Interviewer: A lysine on a helix of our target, a bacterial ArsR family transcriptional regulator, sits among acidic and aromatic side chains of an antibody Fv.

The target sequence is: MKIIEIMKVLGDENRLRILNLLYNSDLLCVCDIEEVLKLSQSNTSRHLNKLKILNLINSEKKAQWVYYNINRKKLEKYTFIGEILKNLNDEIFKKDVRNLKIYLKNKKKC

The starting Fv is: VH: QVQLVQSGAELKKPGASVKLSCKASGYTRTFSSVSWVKQATGQGLEWIGEIIPQQGITYYNEKFKGRATLTADKSTSTAYMELRSLRSEDSAVYFCARSSDFTSFDIWGTGTTVTVSS VL: DIQMTQSPSSLSASVGDRVTITCKASDHIKKKLAWYQQKPGQAPRLLISGASTLQTGVPSRFSGSGTGKDYTLTISSLQPEDFATYYCQQSKEFTTTFGGGTKVEIK

Predicted structure:
């Protein structure tokens, strides 16, 4: 995996917002991410695919749903990615985490 | 496997403060939050509050608001709880615990015993 | 705050018995309920999340059920390692609260 491709993928606000949710939660489905971020299904799926192609996230199918988490081995190998995620402190990212907490406390199953 | 390692036992006088630590160790780099839970001897569990270490966002049980302060150091993966104006009823074991979804606590620290006696 | 009333406060049982522990919430918690096991000198261990979801590594003899305000933990065939104190926890509200505990003792 080339550093330039990682930098290009991380250079998108919505992809950083997705990574921020997955940094603060172990496992989320696409509907969780759509609802918290208020993104369309197609937009969310496109961003998730870009993150998955670079192995920044893992996917797992459970019954009829696909779940995502951060690829922890990538953060261990490329420590700068973890440092970027630790520093997502702008208000948009903080609001996303607050919304994630509210969502998960009220969530019904996908 | 992630483990939460807590600081050692504390003996304090009434009116003092105590600052407890909770360090995450292991290979995971993802945490949604760290909560603190009190258990007095022979009694149940009481939630004190929660911190999201990445952003420093805190939530407190109103019962402890004003006396408890939660902080975190992202560089050392350590969460802290400071409890001020200690009283004998603060004598308890204090656990830190991780929630992966802001609801249930799937990983718990070993606990720190705090004894407040005059 | 939502109060959790756990019953019984203690019970005596023999190995092989079916044990049932209940928690009643003071308001609807929409299955945002967890069950924990705690042995003396140890931290609590998460058994069940979301009222009925068994955690990895927890034996299948443990099960949870319930909806609304009323929730149950069942141990279908009690084993020697199951003698412990059990707690429920609601996580629907901002301030999470625990039940008073149920001590399961050998008869």
């Amino acid at each position: 995996m080339k550093i330039i491709e990682i930098m290009k993928v991380l250079g998108d606000e919505n992809r950083l917002r997705i990574l921020n949710l997955l940094y603060n939660s172990d496992l989320l489905c696409v509907c969780d991410i759509e609802e918290v971020l208020k993104l369309s299904q197609s937009n969310t799926s496109r961003h998730l695919n870009k993150l998955k192609i670079l192995n920044l996230i893992n996917s797992e199918k459970k019954a009829q749903w696909v779940y995502y988490n951060i690829n922890r081995k990538k953060l261990e190998k490329y420590t700068f990615i973890g440092e970027i995620l630790k520093n997502l402190n702008d208000e948009i990212f903080k609001k996303d985490v607050r919304n994630l907490k509210i969502y998960l406390k009220n969530k019904k199953k996908c | 496997q992630v483990q939460l390692v807590q600081s050692g036992a504390e003996l304090k006088k009434p009116g003092a403060s105590v600052k407890l630590s909770c360090k995450a160790s292991g290979y995971t780099r993802t945490f949604s939050s760290v909560s603190w839970v009190k258990q007095a001897t022979g009694q149940g569990l009481e939630w004190i509050g929660e911190i999201i270490p990445q952003q420093g966002i805190t939530y407190y049980n109103e019962k402890f608001k004003g006396r408890a302060t939660l902080t975190a150091d992202k560089s050392t993966s350590t969460a802290y709880m400071e409890l001020r104006s200690l009283r004998s009823e603060d004598s308890a074991v204090y656990f830190c615990a991780r929630s992966s979804d802001f609801t249930s606590f799937d990983i718990w620290g070993t606990g720190t015993t705090v004894t407040v006696s005059s | 705050d939502i109060q959790m009333t756990q019953s019984p406060s203690s019970l005596s049982a023999s190995v092989g018995d079916r044990v049932t522990i209940t928690c009643k919430a003071s308001d609807h918690i929409k299955k945002k309920l967890a069950w924990y096991q705690q042995k003396p000198g140890q931290a609590p261990r998460l058994l069940i999340s979301g009222a009925s979801t068994l955690q990895t590594g927890v034996p299948s003899r443990f099960s949870g059920s319930g909806t609304g305000k009323d929730y149950t933990l069942t141990i279908s065939s009690l084993q020697p390692e199951d003698f412990a104190t059990y707690y429920c926890q609601q996580s629907k509200e901002f301030t999470t609260t625990f039940g008073g505990g149920t001590k399961v003792e050998i008869k």

What kind of evidence do we have?

Designer: Every structure and outcome here is a computed prediction, with no binding measurement behind it. H: and L: mark the binder's heavy and light chains, target residues have no prefix, and numbering is sequential along each chain. Each trial makes one replacement in the incumbent, the best design so far.

Interviewer: Does H:Q55L, in CDR-H2, sacrifice binding strength?

Designer: Yes, a great deal of predicted strength is lost, so H:Q55 stays. The glutamine lies against K94 and V97 and hydrogen bonds to the backbone of L88 and F93. Leucine keeps the packing but has no amide to make those bonds, which probably explains the drop.

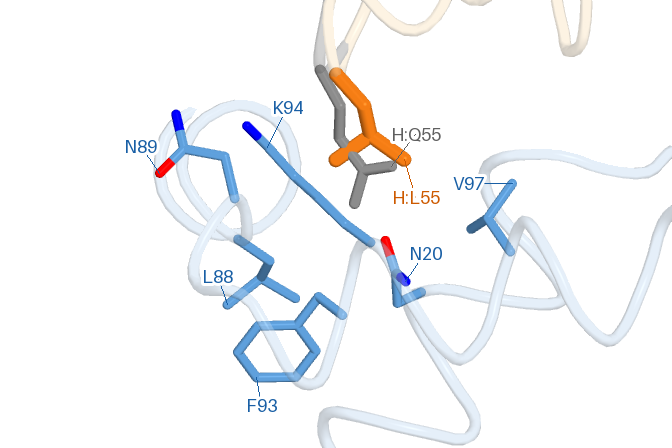
H:Q55L is shown with the old side chain gray, the new one orange, and target residues including L88, F93, K94 and V97 blue. Each close-up shows one of several predicted models, with close polar atoms joined by dashes; some don't hold up in repeat predictions, and the text doesn't count them.

Interviewer: Claim: H:F102L, in CDR-H3, gives a better binder than the incumbent. Agree or disagree?

Designer: Disagree; it is predicted to bind worse, and is dropped. Both side chains touch L100, K101 and L104, but the residue's backbone hydrogen bond moves from K105 to K101, and H:S32 loses its bond to the N24 backbone. The broad ring may fill this surface and position the loop better than leucine does.

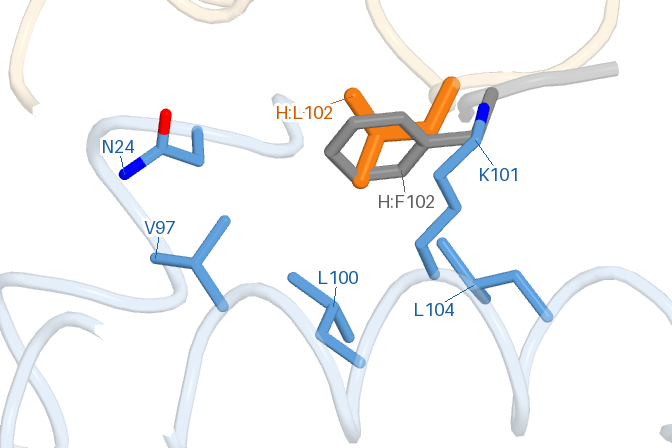
H:F102L is shown with N24, L100, K101 and L104.

Interviewer: Which better describes the H:S32R variant, in CDR-H1: stronger than the incumbent, or weaker?

Designer: Stronger, by prediction, and it becomes the incumbent. Serine contacts only N24. Arginine stretches along Y23 through D26, bonds to the backbone of L22 and Y23, and forms a salt bridge with D26, while H:R98 loses its own bridge there. Elsewhere, H:R29 meets L75, H:F102 meets N24, and the H:F31 backbone bonds to Y23. Long reach and positive charge seem to suit this helix end and acidic loop.

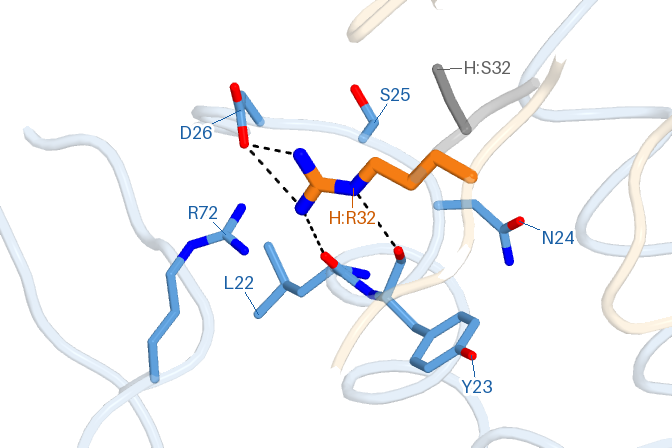
H:S32R is shown with L22, Y23, N24, S25 and D26.

Interviewer: If the incumbent acquires H:E50F, in CDR-H2, which direction would binding move?

Designer: Sharply downward, the prediction says, so H:E50 remains. The glutamate forms a salt bridge with K101, that helical lysine. The variant cannot be placed reliably on the target, so its contacts are unknown. Trading the lysine's charge partner for a bulky neutral ring is a plausible cause.

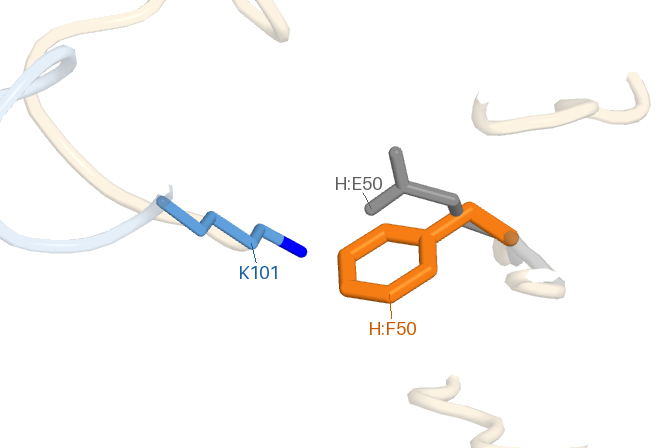
H:E50F is shown near K101, with the variant laid onto the earlier design's pose.

Interviewer: Would L:K32L, in CDR-L1, make the binder better?

Designer: Probably not; modelled binding is worse, and the lysine is kept. Leucine still rests against K105, but the hydrogen bonds to the backbone of L104 and K107 disappear. Backbone carbonyls welcome a donor such as lysine, and a new bond from the H:K74 backbone to K86 apparently does not compensate.

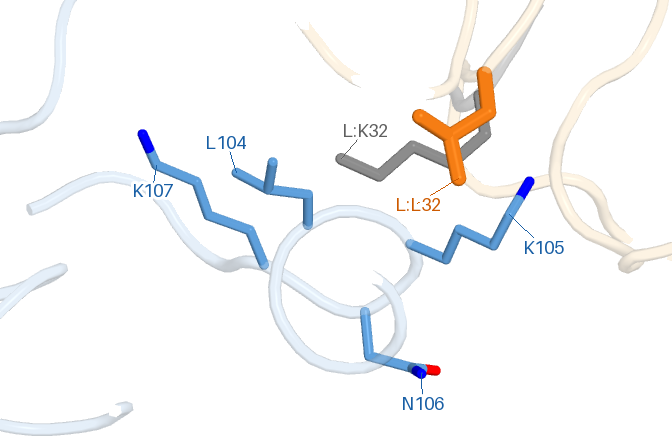
L:K32L is shown with L104, K105, N106 and K107.

Interviewer: What's the binding verdict on H:Q54N, in CDR-H2?

Designer: Favorable: stronger predicted binding, making this the incumbent. Asparagine, one carbon shorter, retains the packing against Y23 and K86 and the bond to the L85 backbone, but gives up bonds to N20 and N24. Its neighbor H:Q55 picks up N20 and releases the F93 backbone. The shorter amide may let the pair fit more comfortably, though the contacts alone do not explain the gain.

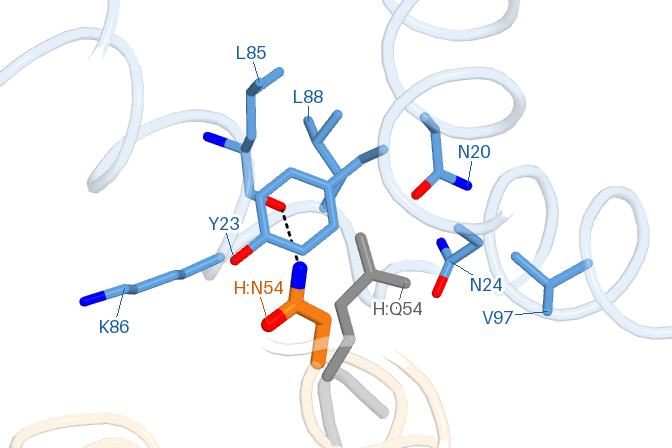
H:Q54N is shown with N20, Y23, N24, L85 and K86.

Interviewer: Does L:T53E, in CDR-L2, sacrifice binding strength?

Designer: No, computed strength is preserved, but without a gain the incumbent stands. Threonine only grazes K109, whereas glutamate forms a salt bridge with it. Meanwhile H:R32 loses its bond to the L22 backbone. A charge pair at the rim may earn little because water already solvates both partners well.

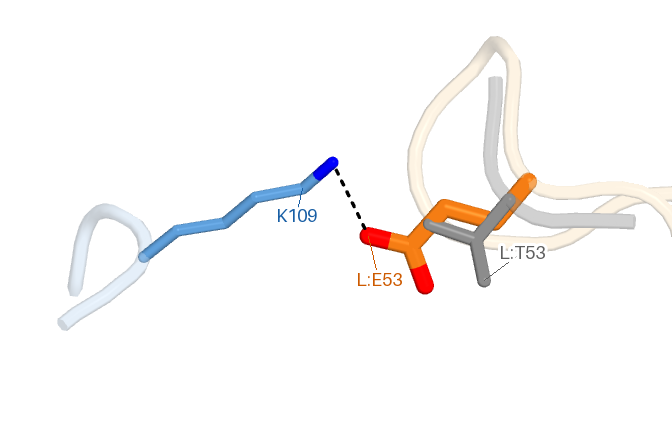
L:T53E is shown with K109.

Interviewer: Claim: restoring serine with H:R32S beats the incumbent. Agree or disagree?

Designer: Disagree; it is expected to bind worse, so arginine stays. Serine hydrogen bonds to the N24 backbone, but the D26 salt bridge and the bonds to the backbone of L22, Y23 and S25 are gone, as is the H:F31 bond to Y23. H:F102 trades N24 for L104 and K105, which seemingly cannot make up for arginine's reach and charge.

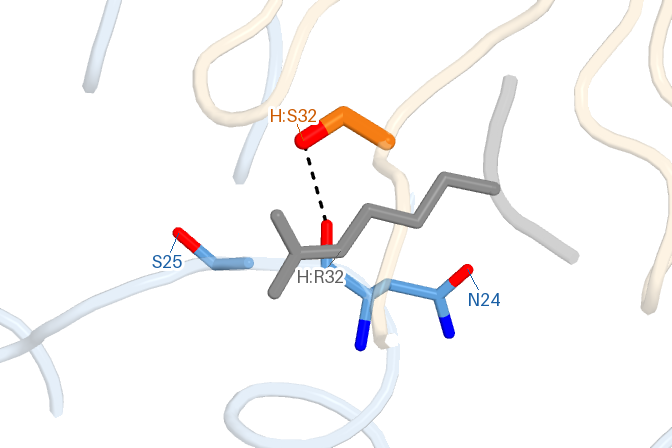
H:R32S is shown with N24 and S25, with the old binder laid onto the new pose.

Interviewer: Is the H:D101N variant, in CDR-H3, better described as stronger or weaker than the incumbent?

Designer: As a stronger binder in the prediction, and it is carried forward. Aspartate hardly reaches S25 and L104. Asparagine settles against D26 and L104 and bonds to the backbone of D26 and L27. The likely reason is that it supplies a hydrogen bond donor while removing a negative charge near D26. Around it, H:S100 gains a bond to D26, H:I57 meets V97 and H:F102 meets L104, although H:R32 lets go of L22 and Y23.

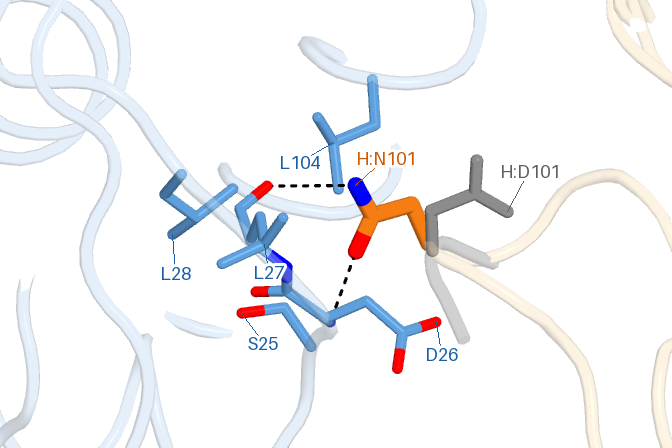
H:D101N is shown with S25, D26, L27 and L104.

Interviewer: Suppose the incumbent acquires H:Y59Q, in CDR-H2. Where would binding move?

Designer: Probably nowhere; the prediction stays flat, and tyrosine is retained. Its ring leans on K101, while glutamine only brushes that lysine. Giving up this packing at no evident cost suggests that the ring contributes little.

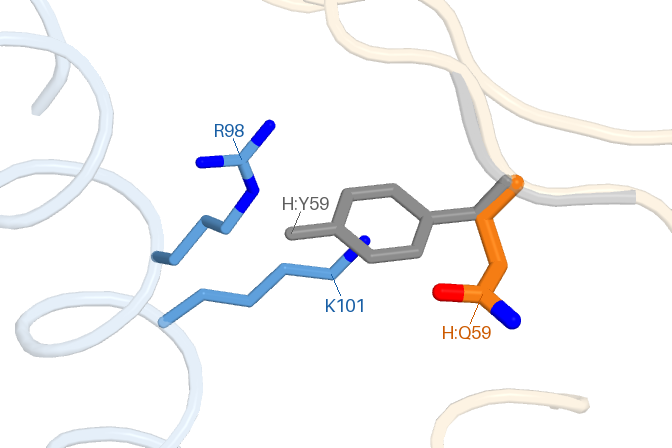
H:Y59Q is shown with R98 and K101.

Interviewer: Would H:Y59K, at the same position, make the binder better?

Designer: Probably not; predicted binding is far worse, and the incumbent holds. No trustworthy arrangement of the complex emerges, so I cannot describe new contacts. Since glutamine is tolerated, losing the ring against K101 is an unlikely explanation. I suspect the added positive charge near R98 and K101.

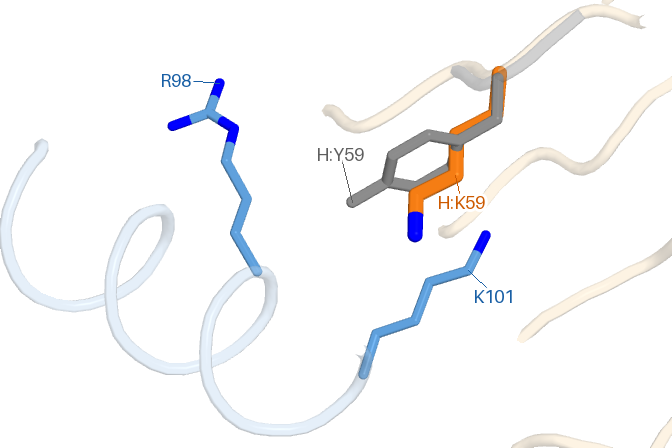
H:Y59K is shown near R98 and K101, with the variant laid onto the earlier design's pose.

Interviewer: What's the binding verdict on H:I52L, also in CDR-H2?

Designer: Unfavorable: weaker modelled binding, so isoleucine stays. It sits against V97, which leucine scarcely reaches. H:I57 also loses V97 and H:T30 loses Y23, while contacts appear between H:R32 and S25, H:N54 and N24, and H:K74 and N87. Isoleucine and leucine are isomers, so the position of the branch probably matters at this hydrophobic patch.

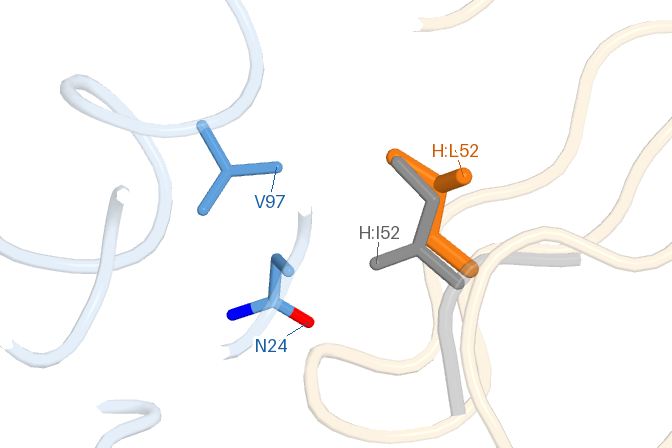
H:I52L is shown with N24 and V97.

Interviewer: Does H:S100Y, in CDR-H3, give up binding strength?

Designer: No, predicted strength is about the same, and the incumbent is unchanged. Serine hydrogen bonds to D26, whereas tyrosine lies against it. The interactions may be of similar worth, or neither may matter much.

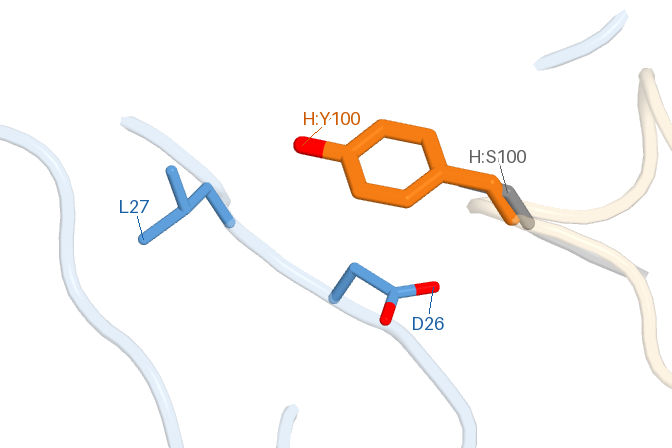
H:S100Y is shown with D26 and L27.

Interviewer: Claim: with H:N101 now in place, H:R32S improves on the incumbent. Agree or disagree?

Designer: Disagree; it is predicted to bind far worse, and is rejected. Arginine here touches N24, bonds to the S25 backbone and pairs with D26, while serine merely skims N24. H:N101 also loses its bond to L27, H:Q55 leaves V97, and the H:S100 bond to D26 becomes one between backbones. Arginine may therefore help hold neighboring contacts in place.

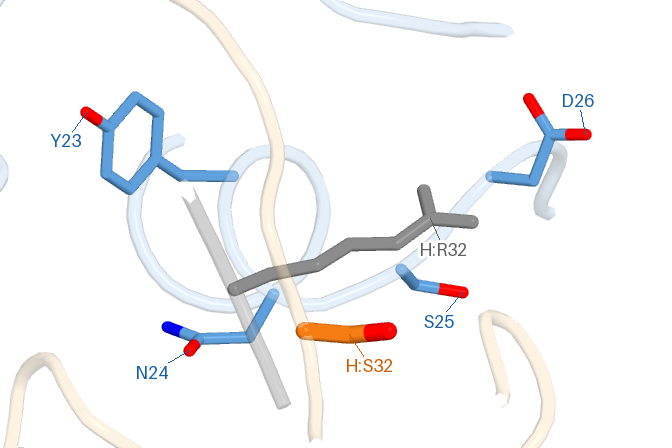
H:R32S is shown with Y23, N24, S25 and D26.

Interviewer: Which fits the H:T30Y variant, in CDR-H1: a stronger binder than the incumbent, or a weaker one?

Designer: Neither; computed binding is equivalent, so threonine remains. Tyrosine keeps the packing against Y23, extends it to R72, and hydrogen bonds to R72 and the Y23 backbone. The contacts do not explain why these additions bring no benefit.

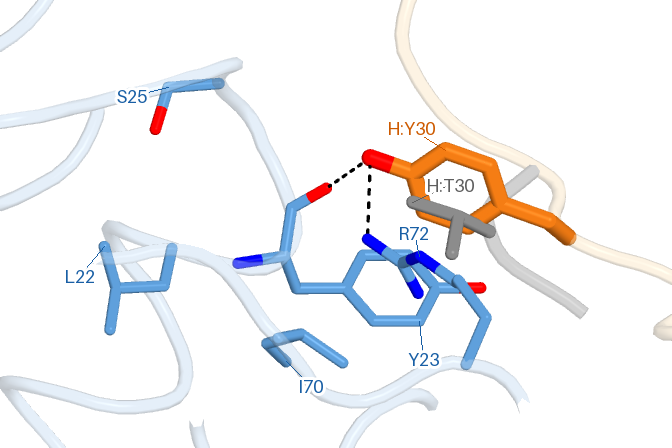
H:T30Y is shown with L22, Y23, I70 and R72.

Interviewer: If the incumbent takes on L:S91P, in CDR-L3, which way would binding go?

Designer: Probably nowhere; it is modelled as level, and serine is kept. The serine's backbone hydrogen bonds to K105. Proline makes only glancing contact there, and L:F94 also loses its packing against K105, so these particular contacts appear dispensable.

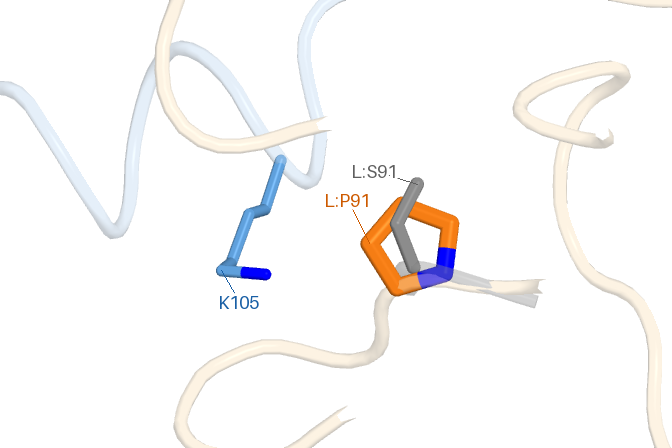
L:S91P is shown with K105.

Interviewer: Which design comes out best overall?

Designer: The one carrying H:S32R, H:Q54N and H:D101N. It is predicted to bind far better than the start, and its interface is modelled with confidence.

Its sequence is: VH: QVQLVQSGAELKKPGASVKLSCKASGYTRTFRSVSWVKQATGQGLEWIGEIIPNQGITYYNEKFKGRATLTADKSTSTAYMELRSLRSEDSAVYFCARSSNFTSFDIWGTGTTVTVSS VL: DIQMTQSPSSLSASVGDRVTITCKASDHIKKKLAWYQQKPGQAPRLLISGASTLQTGVPSRFSGSGTGKDYTLTISSLQPEDFATYYCQQSKEFTTTFGGGTKVEIK

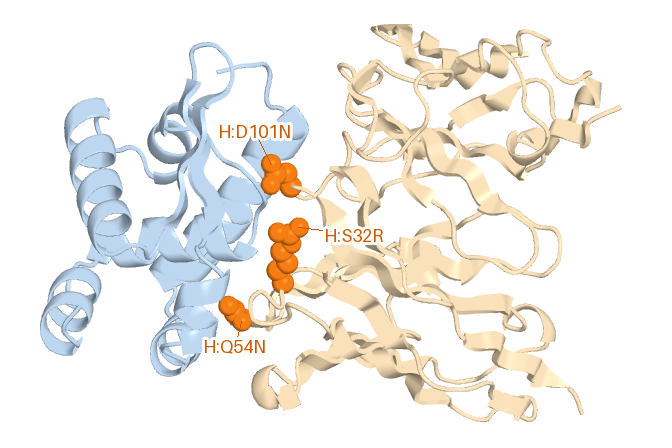
The whole final complex is shown with the target pale blue, the binder pale orange, and side chains that differ from the start as orange spheres.

Interviewer: So what does this target want from a binder?

Designer: The predictions favor matching charge locally. Around D26, they prefer a long, positive arginine at H:32 and a neutral amide over an acid at H:101. Opposite K101, they favor glutamate at H:50 and strongly disfavor lysine at H:59.

They also favor side chains that hydrogen bond to the target's backbone: a short asparagine at H:54, glutamine at H:55 and lysine at L:32. The hydrophobic contacts appear sensitive to shape, with isoleucine preferred at H:52 against V97 and phenylalanine at H:102 against L100, K101 and L104.

The replacements tried at H:30, H:100, L:53 and L:91 make little predicted difference, even when they add contacts. What the predictions advise against is shortening H:R32 to serine, swapping polar anchors for hydrophobic side chains, and treating leucine as a substitute for any other nonpolar residue.